Researcher: The target is an SDR family NAD(P)-dependent oxidoreductase from Nostocales, possibly just one domain of it. The site spans a helix and neighbouring strands, and the binder is a nanobody, numbered sequentially along its chain.

Target: MNHTLKNKRALITGGSRGIGAAIVKRLASVGADIALTYTSSPNQANEVVQAAEALGVQALAIQTGHKSFY

Starting nanobody: DVQLVESGGGLVNPGGSLRLSCAASGRTRTLGIQGWFRQAPGKEREFVVAILWDGRTYDAVSLEGRFTISRDNAKNTVYLQINSLRPEDTAVYYCASNRVSAPSEVRQLDFYRYWGQGTLVTVSS

Predicted complex (target, then binder):
Amino acid sequence: MNHTLKNKRALITGGSRGIGAAIVKRLASVGADIALTYTSSPNQANEVVQAAEALGVQALAIQTGHKSFY
Amino acid sequence: DVQLVESGGGLVNPGGSLRLSCAASGRTRTLGIQGWFRQAPGKEREFVVAILWDGRTYDAVSLEGRFTISRDNAKNTVYLQINSLRPEDTAVYYCASNRVSAPSEVRQLDFYRYWGQGTLVTVSS
């Protein structure tokens, strides 16, 4: 795989499902480190994070739009 | 690819204080949540306190605010400050983390991917 984005960081909103997850995986496949945001389903976010890590990059998922309770 | 090592456990008197450390190594830039759990003899592992990537903290209400988490990003270390120690706080204390930040999951033991080996705190009775 060509790593044309090695040492670059990408922020992908809505990155845990659908088109966003596909973008995360594509950018990871060319070497970008990933920060993604998602609104629901931490399990889906974890799967996308693990897929990016398997492609050799670092990844972080941040839940947004979710109000924290105590 | 993240390693967590707790330290600072030991024997303490009731009413005393103790600070535990959890040093992280490896790929530590992408930790979305870091937390502390404990397991008393014969009991299940239970949530104590957590800190999110943005600095928000959550604690177990039953512990009445006696447990405080803090973080030193320069040292890749989180701390657990335990005040007003009681004999029932005797337990092995574990630090844990995940790359996913999820406020709704901070208390869920099976949400955390990375775990330390634990450090024993004994409070004399």

Modeller: Every structure and change in binding here is computed rather than measured.

Researcher: The first step mutates the nanobody's CDR3, where Ala102 rests against target Pro42. Estimate whether A102T improves, impairs or maintains binding.

Modeller: It likely impairs it. No reliable pose emerges; perhaps branched threonine fits poorly there.

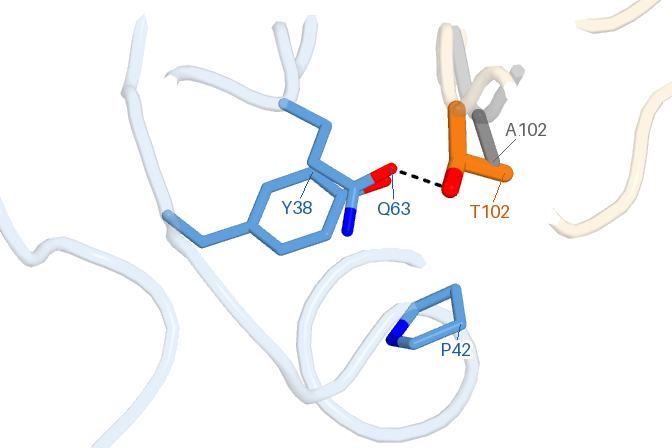
A102T near target Tyr38, Pro42 and Gln63, with the old side chain gray, the new one orange and target residues blue. In every panel, a dashed line is a polar contact in that particular model; the text follows the consensus of the predictions, so the two can differ.

Researcher: CDR1's Thr30 lies against target Gln58, Ala59 and Leu60, while CDR3's Asn98 grazes target Asn46. Do T30S and N98D together compromise recognition?

Modeller: No, predicted recognition improves, making this the running best. Ser30 keeps those contacts and hydrogen-bonds to target Arg9, while Asp98 has no stable partner. Binder Arg29 gains a backbone bond to target Gln58. Closer CDR1 engagement may help, but neither mutation can be credited alone.

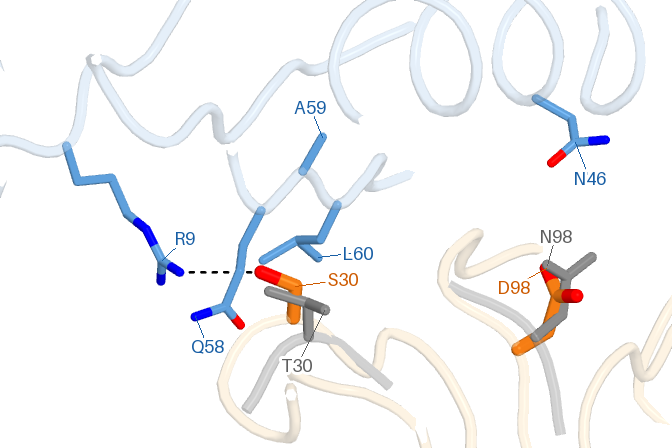
T30S and N98D with target Arg9, Asn46, Gln58, Ala59 and Leu60.

Researcher: CDR3's Ser101 makes backbone hydrogen bonds to target Tyr38, Ala61 and Gln63. What's the binding outcome of S101A?

Modeller: A predicted reduction, with no dependable pose. Alanine can make the same backbone bonds, so the contacts don't explain it.

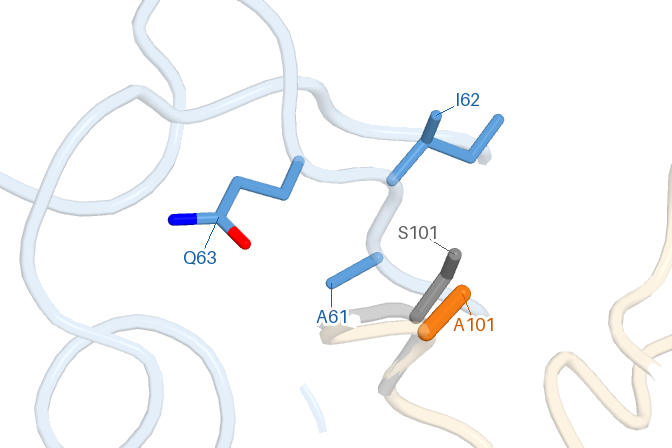
S101A beside target Ala61, Ile62 and Gln63.

Researcher: CDR3's Phe111 only brushes target Pro42. Estimate the effect of F111Y.

Modeller: It likely impairs binding, and the pose becomes uncertain. The added hydroxyl might disturb the loop's own packing.

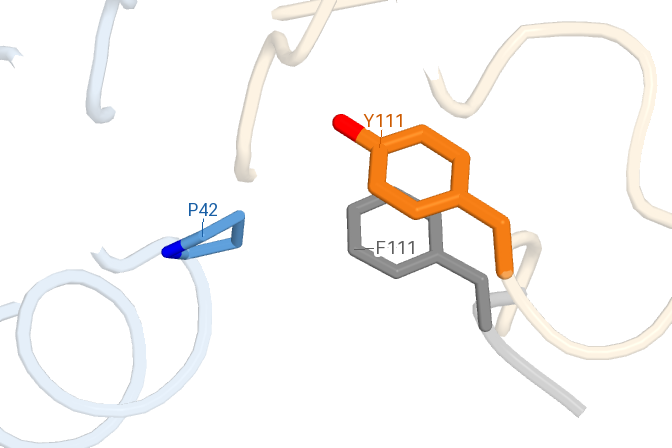
F111Y near target Pro42.

Researcher: In CDR1, Arg27 leans on target Gln58 and Gly32 skims target Leu60. Do R27V and G32R compromise recognition?

Modeller: Yes, predicted recognition suffers badly, and no trustworthy pose remains. Arginine may be too bulky for glycine's place, though either mutation could be responsible.

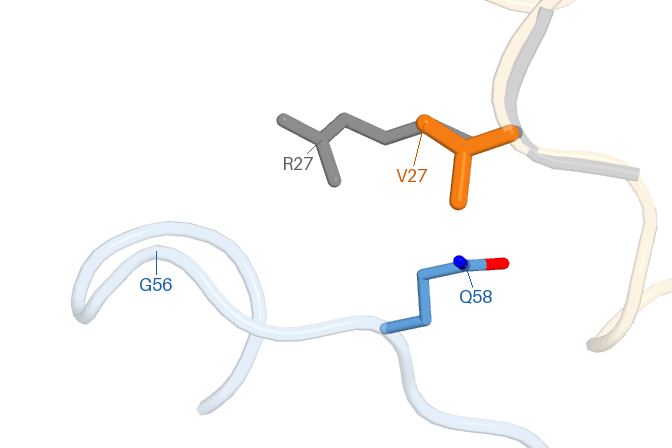
R27V laid onto the earlier design's pose, with target Gly56 and Gln58.

Researcher: Staying with Gly32 and its faint contact with target Leu60, what's the outcome of G32A?

Modeller: A large predicted improvement, and the new running best. Ala32 settles against Leu60. Binder Ser30 gives up its Arg9 bond and some packing, but binder Thr28 and Arg29 gain hydrogen bonds to target Gln58 and Asn7, respectively. The methyl probably adds hydrophobic contact while steadying a flexible loop.

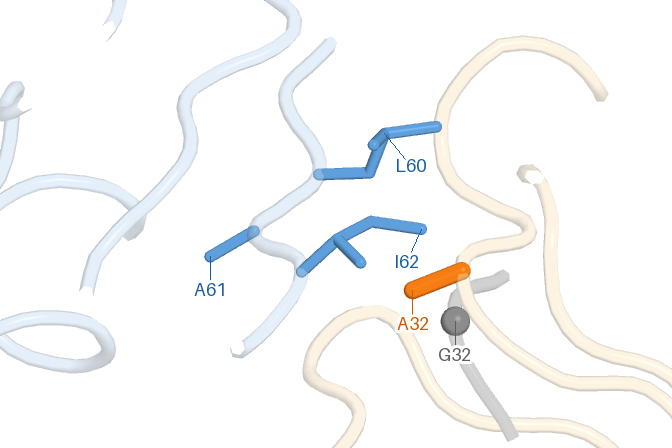
G32A beside target Leu60, Ala61 and Ile62.

Researcher: CDR2's Trp53 covers target Ala35, Leu60 and Ile62, and binder Ser101 has its backbone bonds. Estimate the effect of W53M with S101N.

Modeller: It likely impairs binding severely. Met53 no longer reaches Ala35. Asn101 keeps the backbone bonds and meets Ile62, but binder Arg56 loses its bond to target Gln63. That hydrophobic patch may need a broad ring, though the mutations aren't separated.

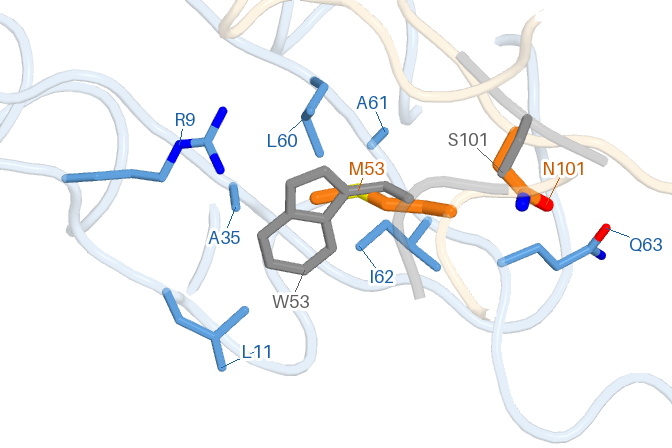
W53M and S101N with target Ala35, Leu60, Ile62 and Gln63.

Researcher: CDR1's Leu31 hardly contacts target Leu60. Does L31P compromise recognition?

Modeller: Yes, predicted recognition falls sharply. Pro31 makes no lasting contact, and binder Arg27, Thr28 and Arg29 lose interactions with target Gln58 or Asn7. Proline's constrained backbone probably reshapes the loop.

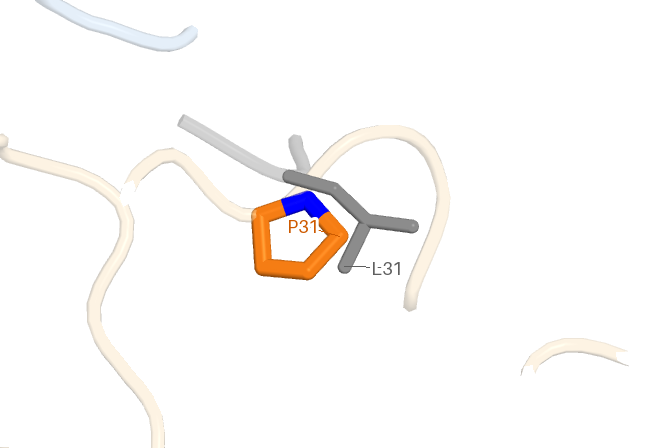
L31P, with no target residue close enough to draw.

Researcher: In CDR3, Val100 nestles against target Tyr38, Asn46 and Ala61, while Arg113 grazes target Glu53. What's the outcome of V100A with R113K?

Modeller: A predicted reduction. Ala100 only skims Asn46 and Ala61, Lys113 has no regular partner, and binder Arg99 loses its bond to Asn46. Alanine may underfill valine's space, but lysine could contribute.

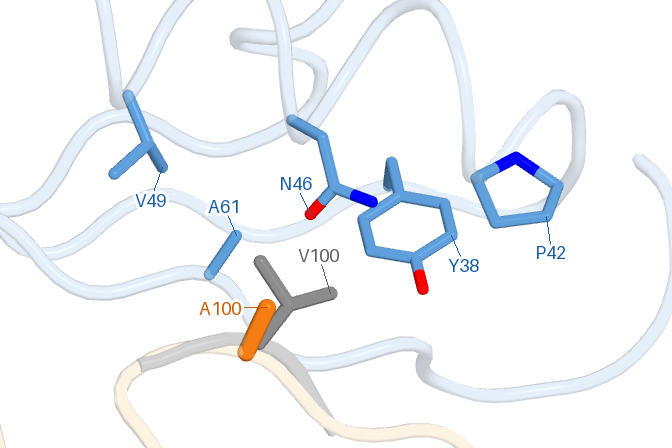
V100A with target Tyr38, Pro42, Asn46, Val49 and Ala61.

Researcher: CDR1's Arg29 forms a salt bridge with target Asp33, hydrogen-bonds to Asn7 and Gln58, and lies against Arg9 despite their like charges. Estimate the effect of R29M.

Modeller: It likely impairs binding greatly. Met29 finds no stable contact, the pose shifts, and binder Ala32 leaves target Leu60. Methionine is long but uncharged, so arginine's polar tip probably anchors CDR1.

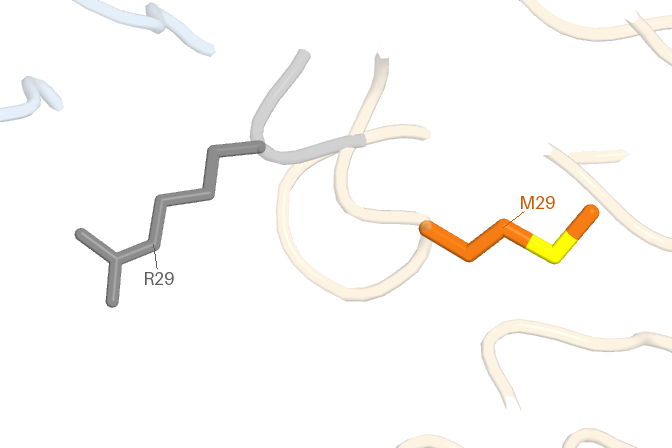
R29M, with the old binder laid onto the new pose and no target residue near enough to draw.

Researcher: Back to binder Val100, against target Tyr38, Asn46 and Ala61, and the backbone-bonded Ser101. Do V100R and S101D compromise recognition?

Modeller: Yes, in the prediction. Arg100 touches target Pro42 and Asn46 but not Tyr38 or Ala61. Asp101 keeps the backbone bonds, while binder Trp53 and Arg56 lose contacts. Charge may suit this stretch poorly, at either position.

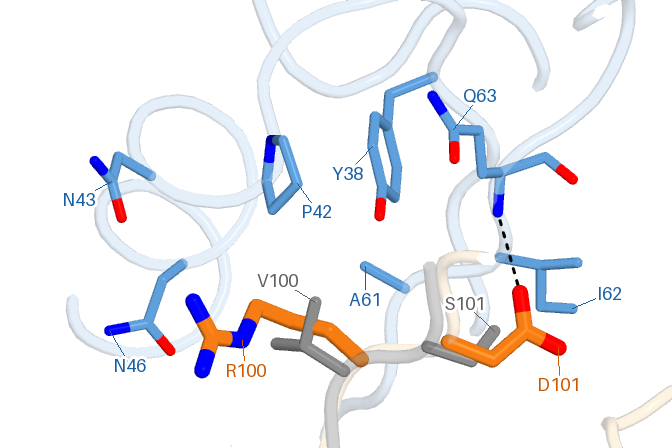
V100R and S101D with target Tyr38, Pro42, Asn46, Ala61, Ile62 and Gln63.

Researcher: CDR1's Thr28 bonds through its backbone to target Gln58. CDR3's Arg99 bridges to target Glu53, touches Val49, and bonds to Asn46 and Ala61. What's the outcome of T28V with R99K?

Modeller: No meaningful predicted shift, so the running best stands. Val28 keeps its bond, and Lys99 lacks only the Asn46 bond. A long, positive side chain seems sufficient beside Glu53.

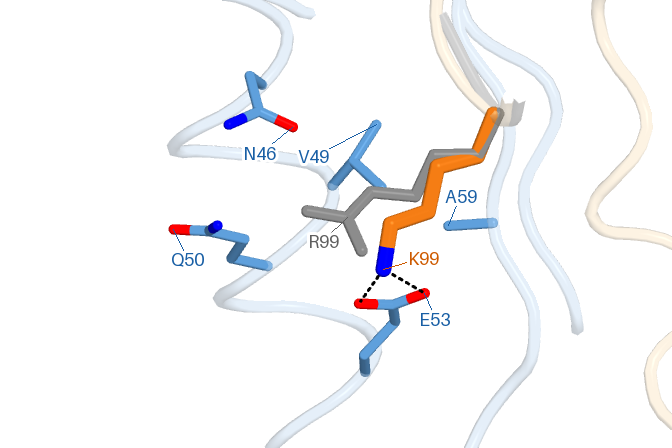
R99K with target Asn46, Val49, Gln50, Glu53 and Ala59.

Researcher: Binder Ser101 still holds target Tyr38, Ala61 and Gln63 by its backbone. Estimate the effect of S101W.

Modeller: It likely impairs binding. Trp101 keeps those bonds and lies across target Ile62 and Gln63, but binder Ser30 loses its bond to target Ala59. The bulk may nudge the nanobody out of place.

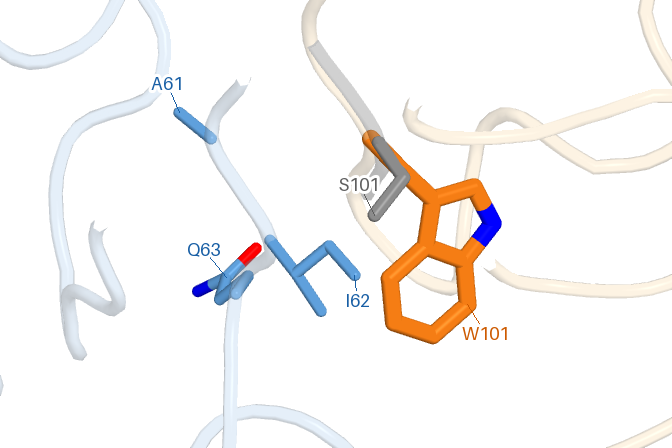
S101W beside target Ala61, Ile62 and Gln63.

Researcher: Binder Arg29 pairs with target Asp33, and binder Val100 sits against target Tyr38. Do R29L and V100I compromise recognition?

Modeller: Yes, the predicted loss is large, with no credible pose. Losing arginine could suffice, as R29M suggests, so isoleucine's effect is unknown.

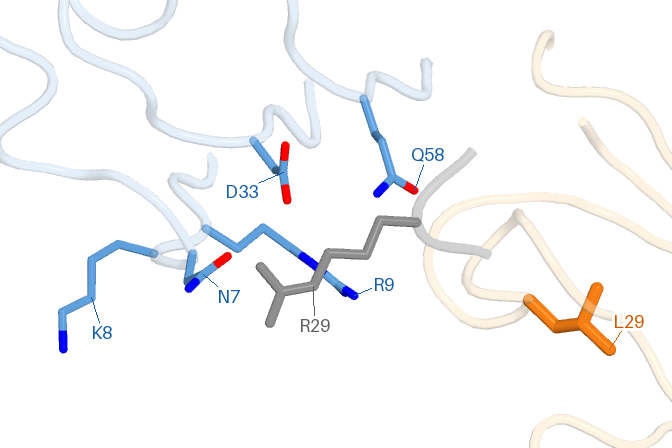
R29L laid onto the earlier design's pose, with target Asn7, Lys8, Arg9, Asp33 and Gln58.

Researcher: The running best has the backbone-bonded Ser101, now alongside Ala32. What's the outcome of S101A here?

Modeller: A predicted improvement, and it is carried forward. Ala101 keeps the backbone bonds and touches target Ile62, though binder Val100 loses target Ala61. Only G32A distinguishes this from the earlier attempt, so a steadier CDR1 may let the small, nonpolar side chain pay off.

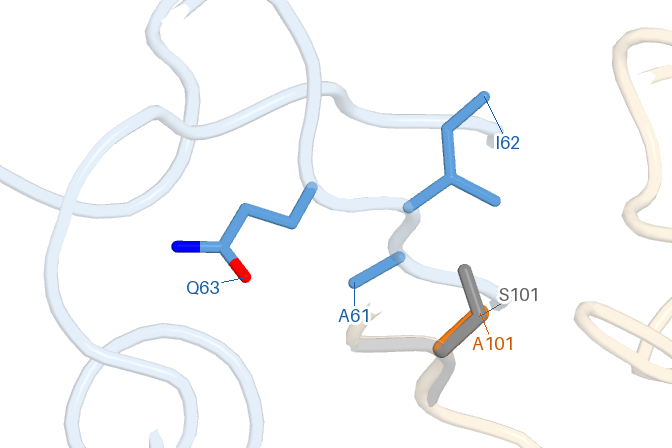
S101A with target Ala61, Ile62 and Gln63.

Researcher: Binder Ala32 rests on target Leu60, and CDR2's Arg56 bonds to the backbone of target Gln63. Estimate the effect of A32P with R56T.

Modeller: It likely impairs binding severely. Pro32 still meets Leu60, but Thr56 makes no stable contact, and binder Thr28 and Arg29 lose bonds to target Gln58 and Asn7. Proline may distort CDR1, and threonine may be too short; their shares are unclear.

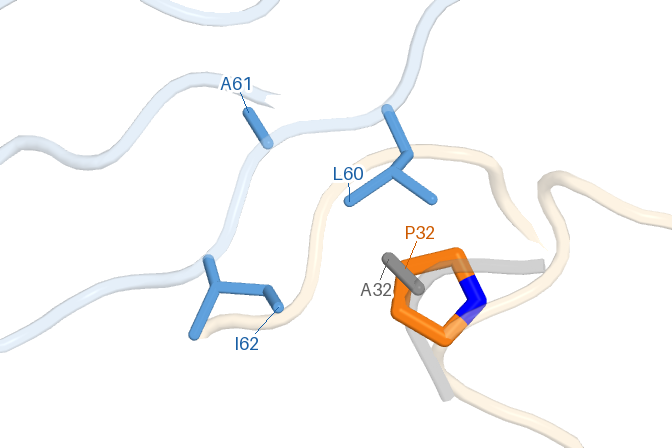
A32P beside target Leu60, Ala61 and Ile62.

Researcher: CDR2's Asp54 lies against target Ile62. Does D54G compromise recognition?

Modeller: Yes, predicted recognition weakens. Gly54 scarcely reaches Ile62, and binder Arg56 loses its bond to target Gln63. Aspartate may hold this turn in shape.

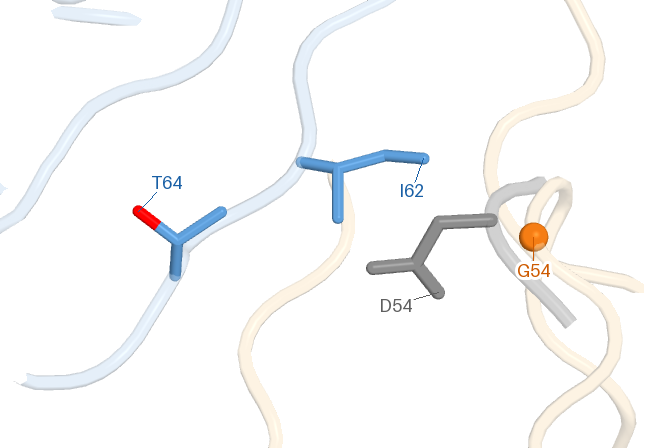
D54G near target Ile62 and Thr64.

Researcher: Binder Ala101 has its backbone bonds and touches target Ile62. What's the outcome of A101D?

Modeller: A predicted reduction. The backbone bonds survive, but the Ile62 contact goes, and binder Trp53, Asp54 and Arg56 all lose contacts. A carboxylate probably sits poorly by that hydrophobic residue and unsettles CDR2.

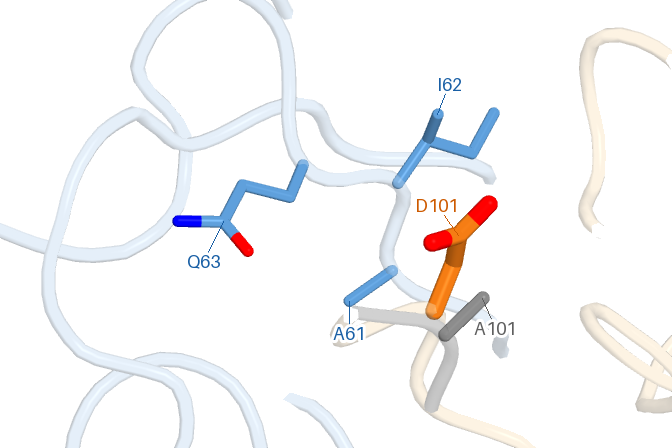
A101D beside target Ala61, Ile62 and Gln63.

Researcher: CDR1's Arg27 leans on target Gln58. Estimate the effect of R27N.

Modeller: It likely maintains binding and isn't kept. Asn27 makes the same contact, suggesting the charge is dispensable.

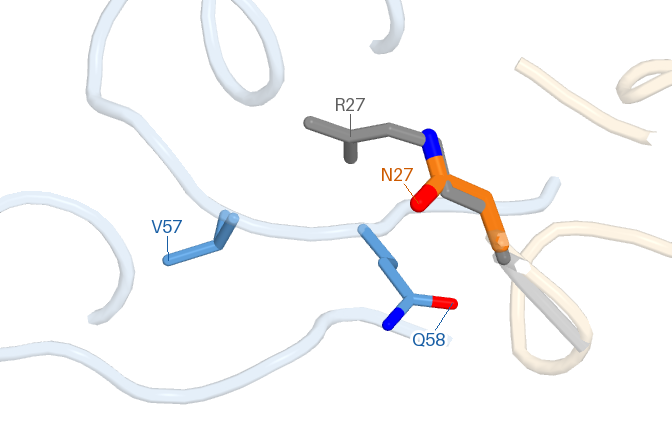
R27N near target Val57 and Gln58.

Researcher: Which design is best overall?

Modeller: The one carrying T30S, G32A, N98D and S101A. Its modelled interface is confident, and its predicted binding is far better than the starting design's.

Final nanobody: DVQLVESGGGLVNPGGSLRLSCAASGRTRSLAIQGWFRQAPGKEREFVVAILWDGRTYDAVSLEGRFTISRDNAKNTVYLQINSLRPEDTAVYYCASDRVAAPSEVRQLDFYRYWGQGTLVTVSS

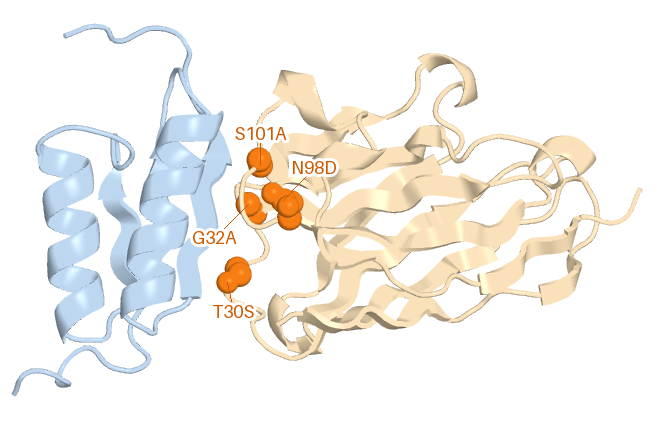
The final complex, target pale blue and binder pale orange, with side chains that differ from the start as orange spheres.

Researcher: What does this target want from a binder?

Modeller: The predictions favor backbone hydrogen bonds along the target strand from Gln58 to Gln63, supported by a few side chains. On the binder, they favor arginine at 29 for target Asp33 and a long, positive residue at 99 for target Glu53. Alanine suits binder position 32, against target Leu60, and with it in place, alanine also suits 101, against target Ile62.

They favor keeping binder Asp54 and, less certainly because these changed only in pairs, Trp53 over the hydrophobic patch, Arg56 by target Gln63 and Val100 against target Tyr38. Binder positions 27 and 28 look more tolerant. The predictions argue against proline within CDR1, a hydrophobic replacement for Arg29, and bulk or negative charge at 101.